Biochemist: Which surface of the target does the binder cover?

Structural biologist: A mostly helical face of the MalT-like TPR region domain-containing protein from Hungatella hathewayi, mixing polar side chains with exposed methionines and aromatic rings. Every structure here is computed, and each effect on binding reflects a prediction model's judgement of the interface rather than a measurement.

Biochemist: The binder is a nanobody, and both chains are numbered sequentially. The target is: MSLSNRLIQQYQNSMTTNHSVFREVLKMTEECLTLAEHEFEKKGAVYMSLGNLYVTVEDWKKALEYFKLAKKQFTISNSRYLESAEMAIGIYENY

The starting design is: DVQLQASGGGSVQAGGSLRLSCVASQNINNFLFMGWYRQVPGSQRERVALIGRRRIHYAGSVEGRFTISRDNAKNSIYLQMNNLKPEDSAVYYCRADRLAAYWGQGTQVTVSS

Computed backbone of the complex, before any changes:
Amino acid sequence: MSLSNRLIQQYQNSMTTNHSVFREVLKMTEECLTLAEHEFEKKGAVYMSLGNLYVTVEDWKKALEYFKLAKKQFTISNSRYLESAEMAIGIYENY
Amino acid sequence: DVQLQASGGGSVQAGGSLRLSCVASQNINNFLFMGWYRQVPGSQRERVALIGRRRIHYAGSVEGRFTISRDNAKNSIYLQMNNLKPEDSAVYYCRADRLAAYWGQGTQVTVSS
């Protein structure tokens, strides 16, 4: 989880659209999803990270899909992060 | 660990202008979005303007009068507020989101009729 988020931030800081770096960061983030399958709040946080990654490469449709998945997990877990997922949905839903 | 410093508030007469600034302690490209909210005592914070990676959203009540912008080199966002009205008087807060929201301290805007 923490390593995947650091990689996303480094990718964002580089201002690159390198596909091989994107795919590596995506793969690491998706592996975190498998590890989080039993915890709704952790699963929601991984979905937020996937959404953020897709925002970075301007795939608005996939980003929105992941923010909606995050909202679902945060709703189930009664998470303090629910508002952030709702805000992300609102910002990106009409791109 | 993220700090947001808002500034630029003050008192102006109706029809006047103010420019708010918000400086982040981290690279603003790492946030999903940033924006400005405002609050009068006794009410919920209301969304004023949001800026994502490429898109900007305004509340209907400020559209055409307010302009949000960002300067990545200065890790800052701005809110240019023109044709101010008394109903724009509030404490204005800068917000940035990654997983959780980070909030600035707020800056008071007072518009006299």

What do R98I and L99N do in the first round?

Structural biologist: In the binder's CDR3, Arg98 only grazes the target, while Leu99 rests against target Ala45, Met48 and Tyr81. The pair is predicted to impair binding, so the starting design stays. Both new residues make only glancing contact. Burying less hydrophobic surface may contribute, but the effects cannot be separated.

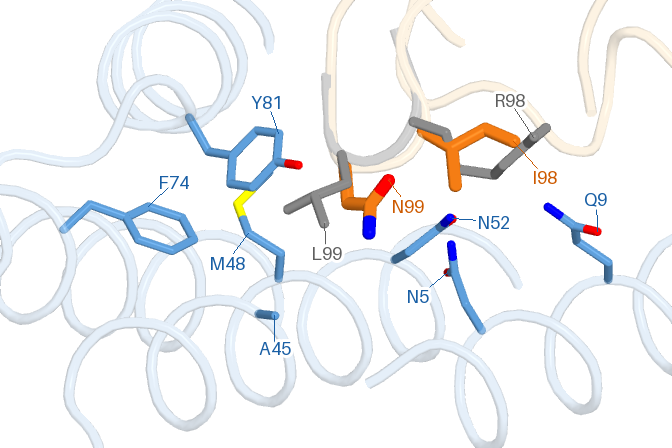
L99N and R98I near target Met48, Asn52 and Tyr81, with old side chains gray, new ones orange and target residues blue. These views use one predicted model apiece and draw its polar contacts as dashes; the description keeps to bonds found in a majority of the models.

Biochemist: What about R55M in CDR2?

Structural biologist: Arg55 hydrogen-bonds to target Tyr95 and the backbone of Asn94. Methionine is predicted to impair binding severely and is dropped. No reliable complex emerges, perhaps because it keeps a long side chain without the hydrogen-bond donors.

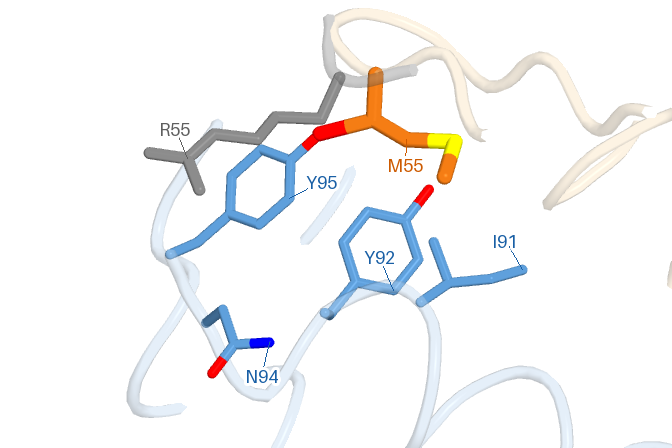
R55M beside target Asn94 and Tyr95.

Biochemist: And N27S with R53I?

Structural biologist: Asn27 hydrogen-bonds to target Asn13, and Arg53 lies along target Val55, Thr56 and Trp60. Together they are predicted to impair binding greatly, leaving the starting design ahead. The nanobody has no dependable placement, and either substitution could be responsible.

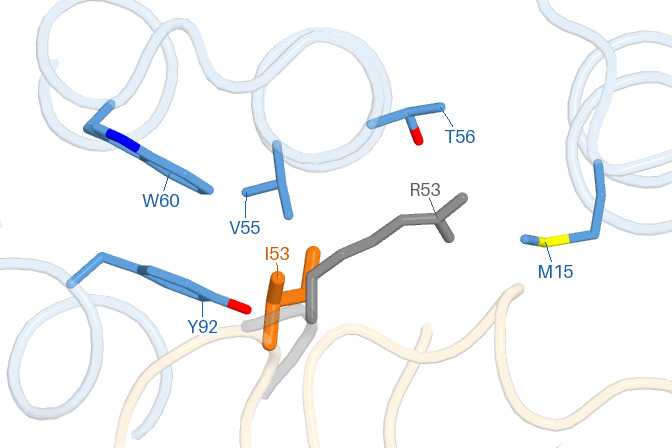
R53I near target Val55, Thr56 and Trp60.

Biochemist: Next come R55G and L99F.

Structural biologist: Arg55 contacts target Asn94 and Tyr95, and Leu99 covers target Ala45, Met48 and Tyr81. This pair is predicted to improve binding and becomes the best design so far. Phe99 meets target Asn5, Ile8 and Asn52, while Gly55 just brushes target Ile91. The ring may fill space better, or glycine may relax the loop. Either way, Arg55 is dispensable in this combination.

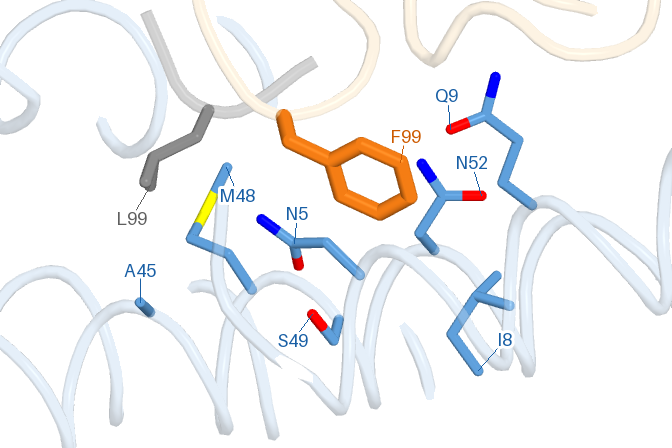
L99F among target Asn5, Ile8, Met48 and Asn52.

Biochemist: What does R98I do alone on that design?

Structural biologist: Arg98 now hydrogen-bonds to target Gln12 and Asn13 and leans on Gln9. Replacing it is predicted to impair binding sharply, so arginine stays. Ile98 only skims target Gln9 and Met48. A short hydrocarbon cannot bond to those amides, which probably explains the loss.

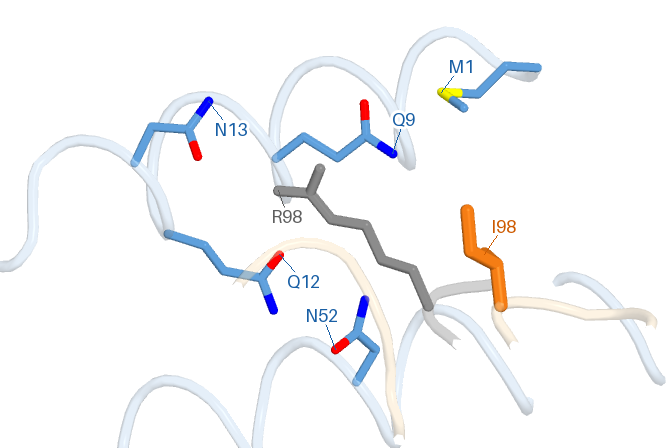
R98I near target Gln9, Gln12 and Asn13.

Biochemist: How about R54K with G55T?

Structural biologist: Arg54 lies against target Trp60, Tyr92 and Tyr95, and Gly55 is close to target Ile91. The combination is predicted to impair binding heavily and is discarded. No credible pose remains. Lysine lacks arginine's flat group for stacking on rings, and threonine restricts the backbone, so either might matter.

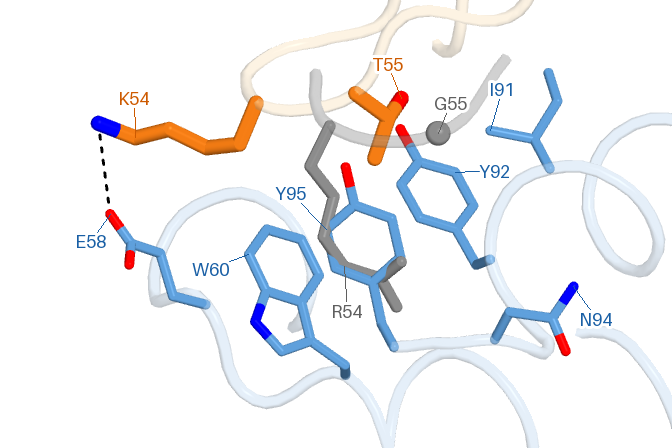
R54K and G55T near target Trp60, Tyr92 and Tyr95.

Biochemist: What happens with N30F in CDR1?

Structural biologist: Asn30 touches target Gln12 and hydrogen-bonds to Asn13. Phenylalanine is predicted to improve binding and joins the best design so far. It covers both residues and reaches target Met15, so the added buried surface seems to outweigh the lost hydrogen bond.

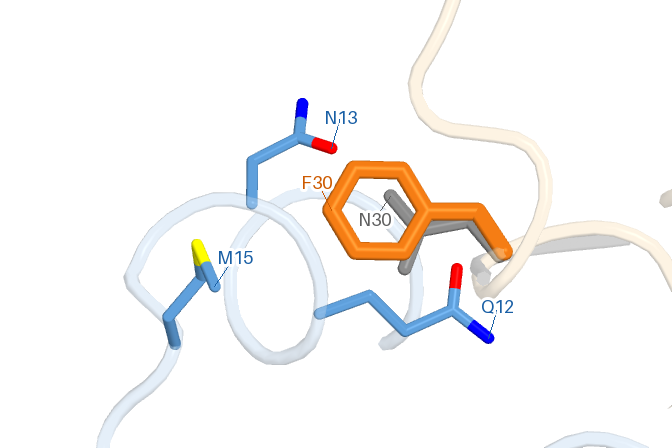
N30F beside target Gln12, Asn13 and Met15.

Biochemist: And N29I with R53F?

Structural biologist: Asn29 has no lasting contact. Arg53 now forms a salt bridge with target Glu58, bonds to the backbone of Val55 and Thr56, and touches Trp60. The pair is predicted to impair binding badly and is set aside. The complex becomes uncertain, with Arg53 the likelier cause given its many contacts.

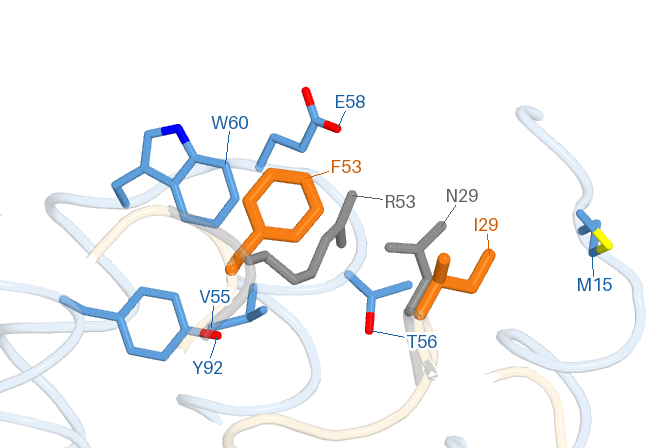
R53F and N29I, overlaid on the earlier pose, with target Val55, Glu58 and Trp60.

Biochemist: Suppose R53F comes with L50I instead?

Structural biologist: Leu50 sits against target Met87 and Ile91, and Arg53 holds the site around target Glu58. This too is predicted to impair binding greatly, and neither is kept. With no trustworthy pose and R53F present again, it says little about Ile50.

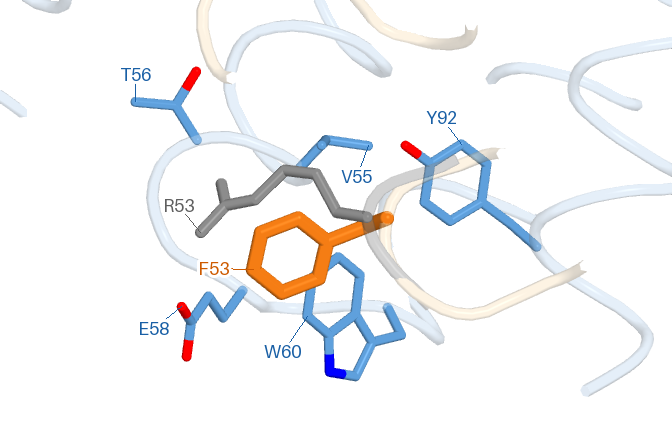
R53F, overlaid on the earlier pose, near target Thr56, Glu58 and Trp60.

Biochemist: What about L32M and F99I?

Structural biologist: Leu32 nestles among target Asn52, Val55 and Phe67, and Phe99 contacts target Asn5, Ile8, Gln9 and Asn52. The swap is predicted to impair binding drastically, so both stay unchanged. No convincing complex forms. All these side chains are hydrophobic, which suggests shape matters at one site or both.

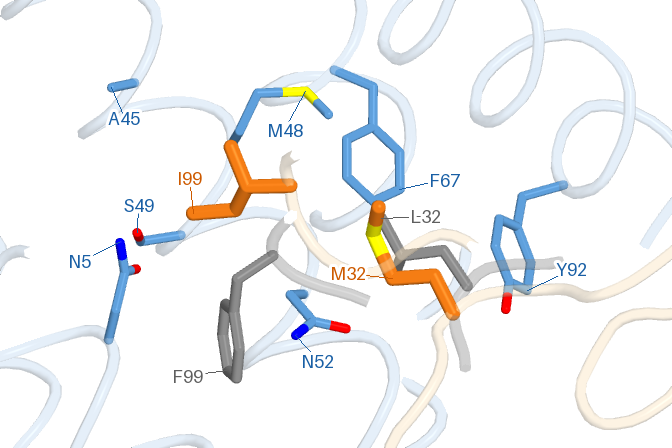
F99I and L32M near target Met48, Asn52 and Phe67.

Biochemist: And R53F by itself?

Structural biologist: It removes the arginine linking target Glu58 with the backbone of Val55 and Thr56. Alone, it is predicted to impair binding severely and is rejected. The pose is again unreliable, so it could account for both earlier pairs containing it. A ring might suit target Trp60, but it supplies neither the charge nor the hydrogen bonds this site apparently needs.

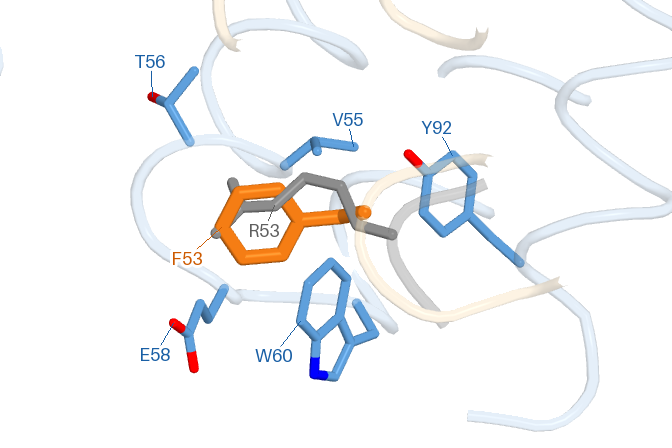
R53F with target Val55, Thr56, Glu58 and Trp60.

Biochemist: The next round brings H57L and A100P.

Structural biologist: Neither His57 nor Ala100 touches the target consistently. The pair is predicted to improve binding and gives the best design so far. Leu57 settles against target Gly90 and Ile91, while Pro100 grazes target Asn5, to which the Phe99 backbone now bonds. Leucine may extend the hydrophobic contact and proline may steady CDR3, but neither is tested alone.

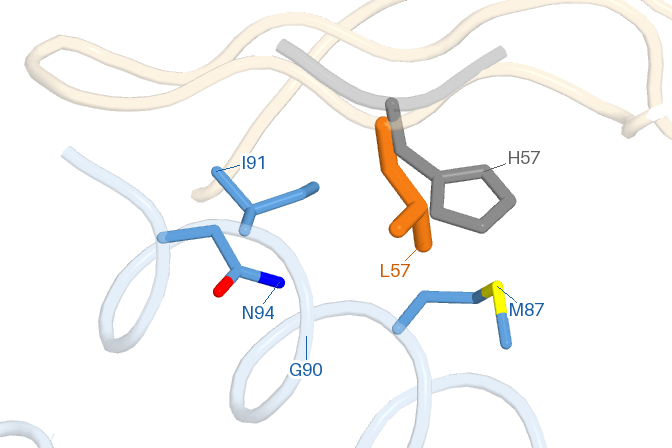
H57L near target Gly90 and Ile91.

Biochemist: What does F30P do?

Structural biologist: Phe30 covers target Gln12, Asn13 and Met15, and its backbone bonds to Gln12. Proline is predicted to impair binding, so phenylalanine remains. Pro30 touches only target Gln12, probably because it is too short to reach further and has no backbone NH to donate.

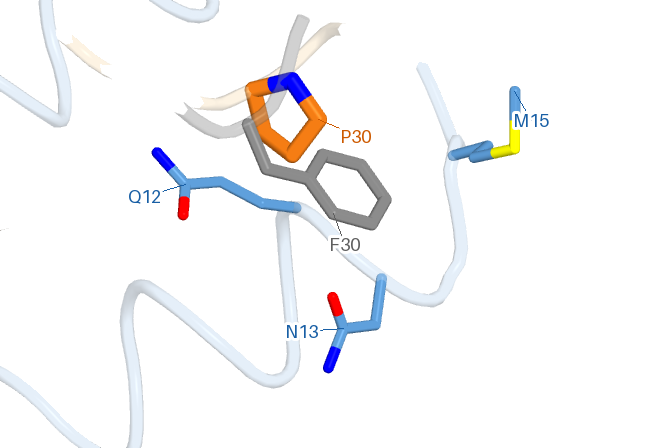
F30P beside target Gln12, Asn13 and Met15.

Biochemist: How do F33M and D97T fare?

Structural biologist: Phe33 lies over target Met87, Ala88 and Ile91, and Asp97 hydrogen-bonds to target Ser84. Changing both is predicted to impair binding greatly, and they are not adopted. The placement becomes doubtful, possibly through loss of the rigid ring, the carboxylate or both.

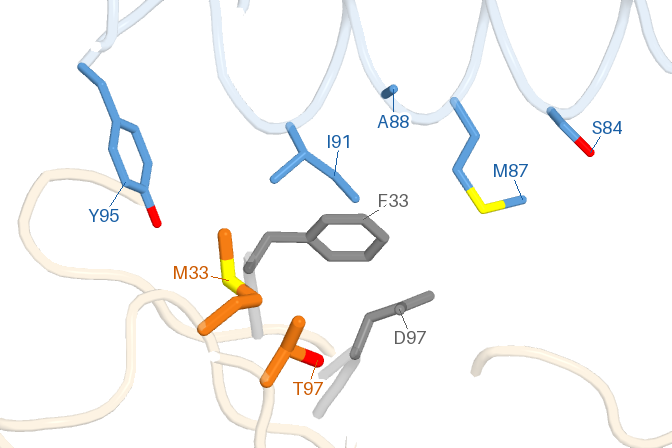
F33M and D97T near target Ser84, Met87 and Ile91.

Biochemist: And G52I with R95A?

Structural biologist: Gly52 lightly touches target Ile91 and Tyr92. Arg95 forms a salt bridge with target Glu83 and bonds to Ser84. These substitutions are predicted to impair binding steeply and are left behind. No dependable pose appears. Isoleucine may crowd a tight spot, while alanine gives up the charge pairing.

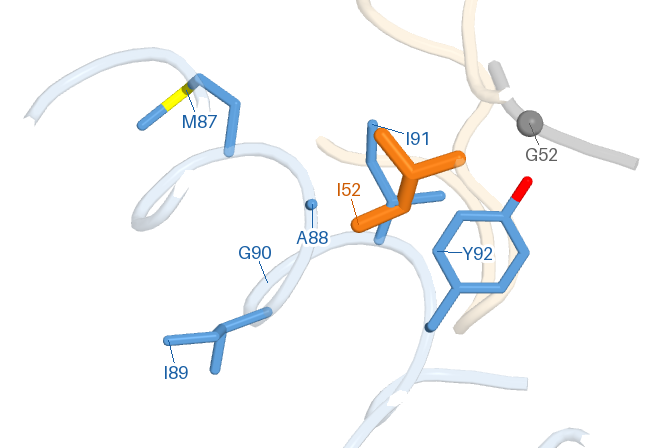
G52I, overlaid on the earlier pose, near target Ile91 and Tyr92.

Biochemist: What about F30Y with F31I?

Structural biologist: Phe30 spans target Gln12, Asn13 and Met15, while Phe31 just brushes target Tyr92. The pair is predicted to impair binding and is not kept. Tyr30 bonds to the backbone of target Gln12 but leaves Asn13 and Met15, and Ile31 makes no regular contact. The hydroxyl may redirect the ring, though losing Phe31 could also unsettle CDR1.

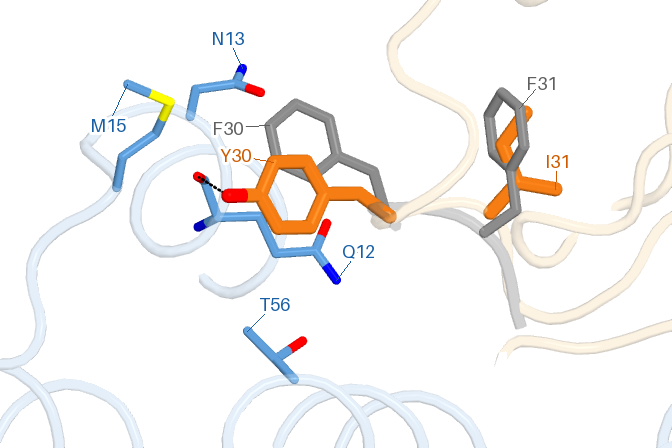
F30Y and F31I near target Gln12, Asn13 and Met15.

Biochemist: Which design is best overall?

Structural biologist: The one carrying N30F, R55G, H57L, L99F and A100P. It is predicted to bind far better than the start, with a confidently modelled interface. Its sequence is: DVQLQASGGGSVQAGGSLRLSCVASQNINFFLFMGWYRQVPGSQRERVALIGRRGILYAGSVEGRFTISRDNAKNSIYLQMNNLKPEDSAVYYCRADRFPAYWGQGTQVTVSS

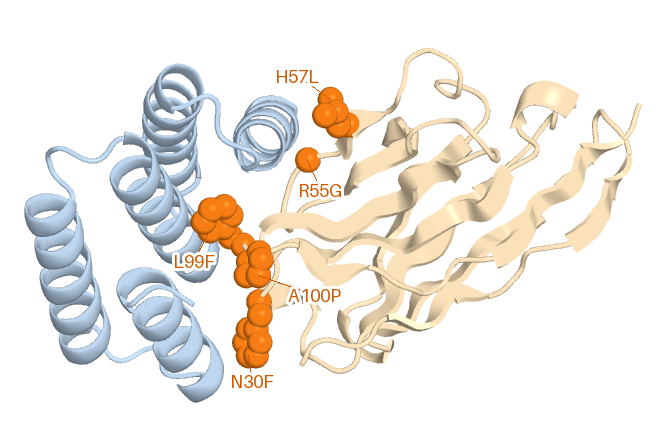
The final complex, with the target pale blue, the binder pale orange and side chains that differ from the start as orange spheres.

Biochemist: So what does this target want from a binder?

Structural biologist: The predictions favor hydrophobic cover held in place by polar anchors. The clearest single-substitution evidence supports binder Arg53 at target Glu58 and the nearby backbone, binder Arg98 at target Gln12 and Asn13, and binder Phe30 reaching target Met15.

The remaining positions rest on contacts and paired substitutions. Binder Phe33, Leu50 and Leu57 cover the target patch around Met87 and Ile91, binder Leu32 fits against target Phe67, and binder Phe99 ends up among target Ala45, Met48, Phe74 and Tyr81. Binder Arg54 lies on target Trp60, Tyr92 and Tyr95, while binder Arg95 and Asp97 engage target Glu83 and Ser84.

The predictions argue against hydrophobic replacements for Arg53 or Arg98, proline at binder position 30 and methionine at 55. More tentatively, they favor keeping binder positions 52 and 55 as glycine and preserving the rings at 33 and 99.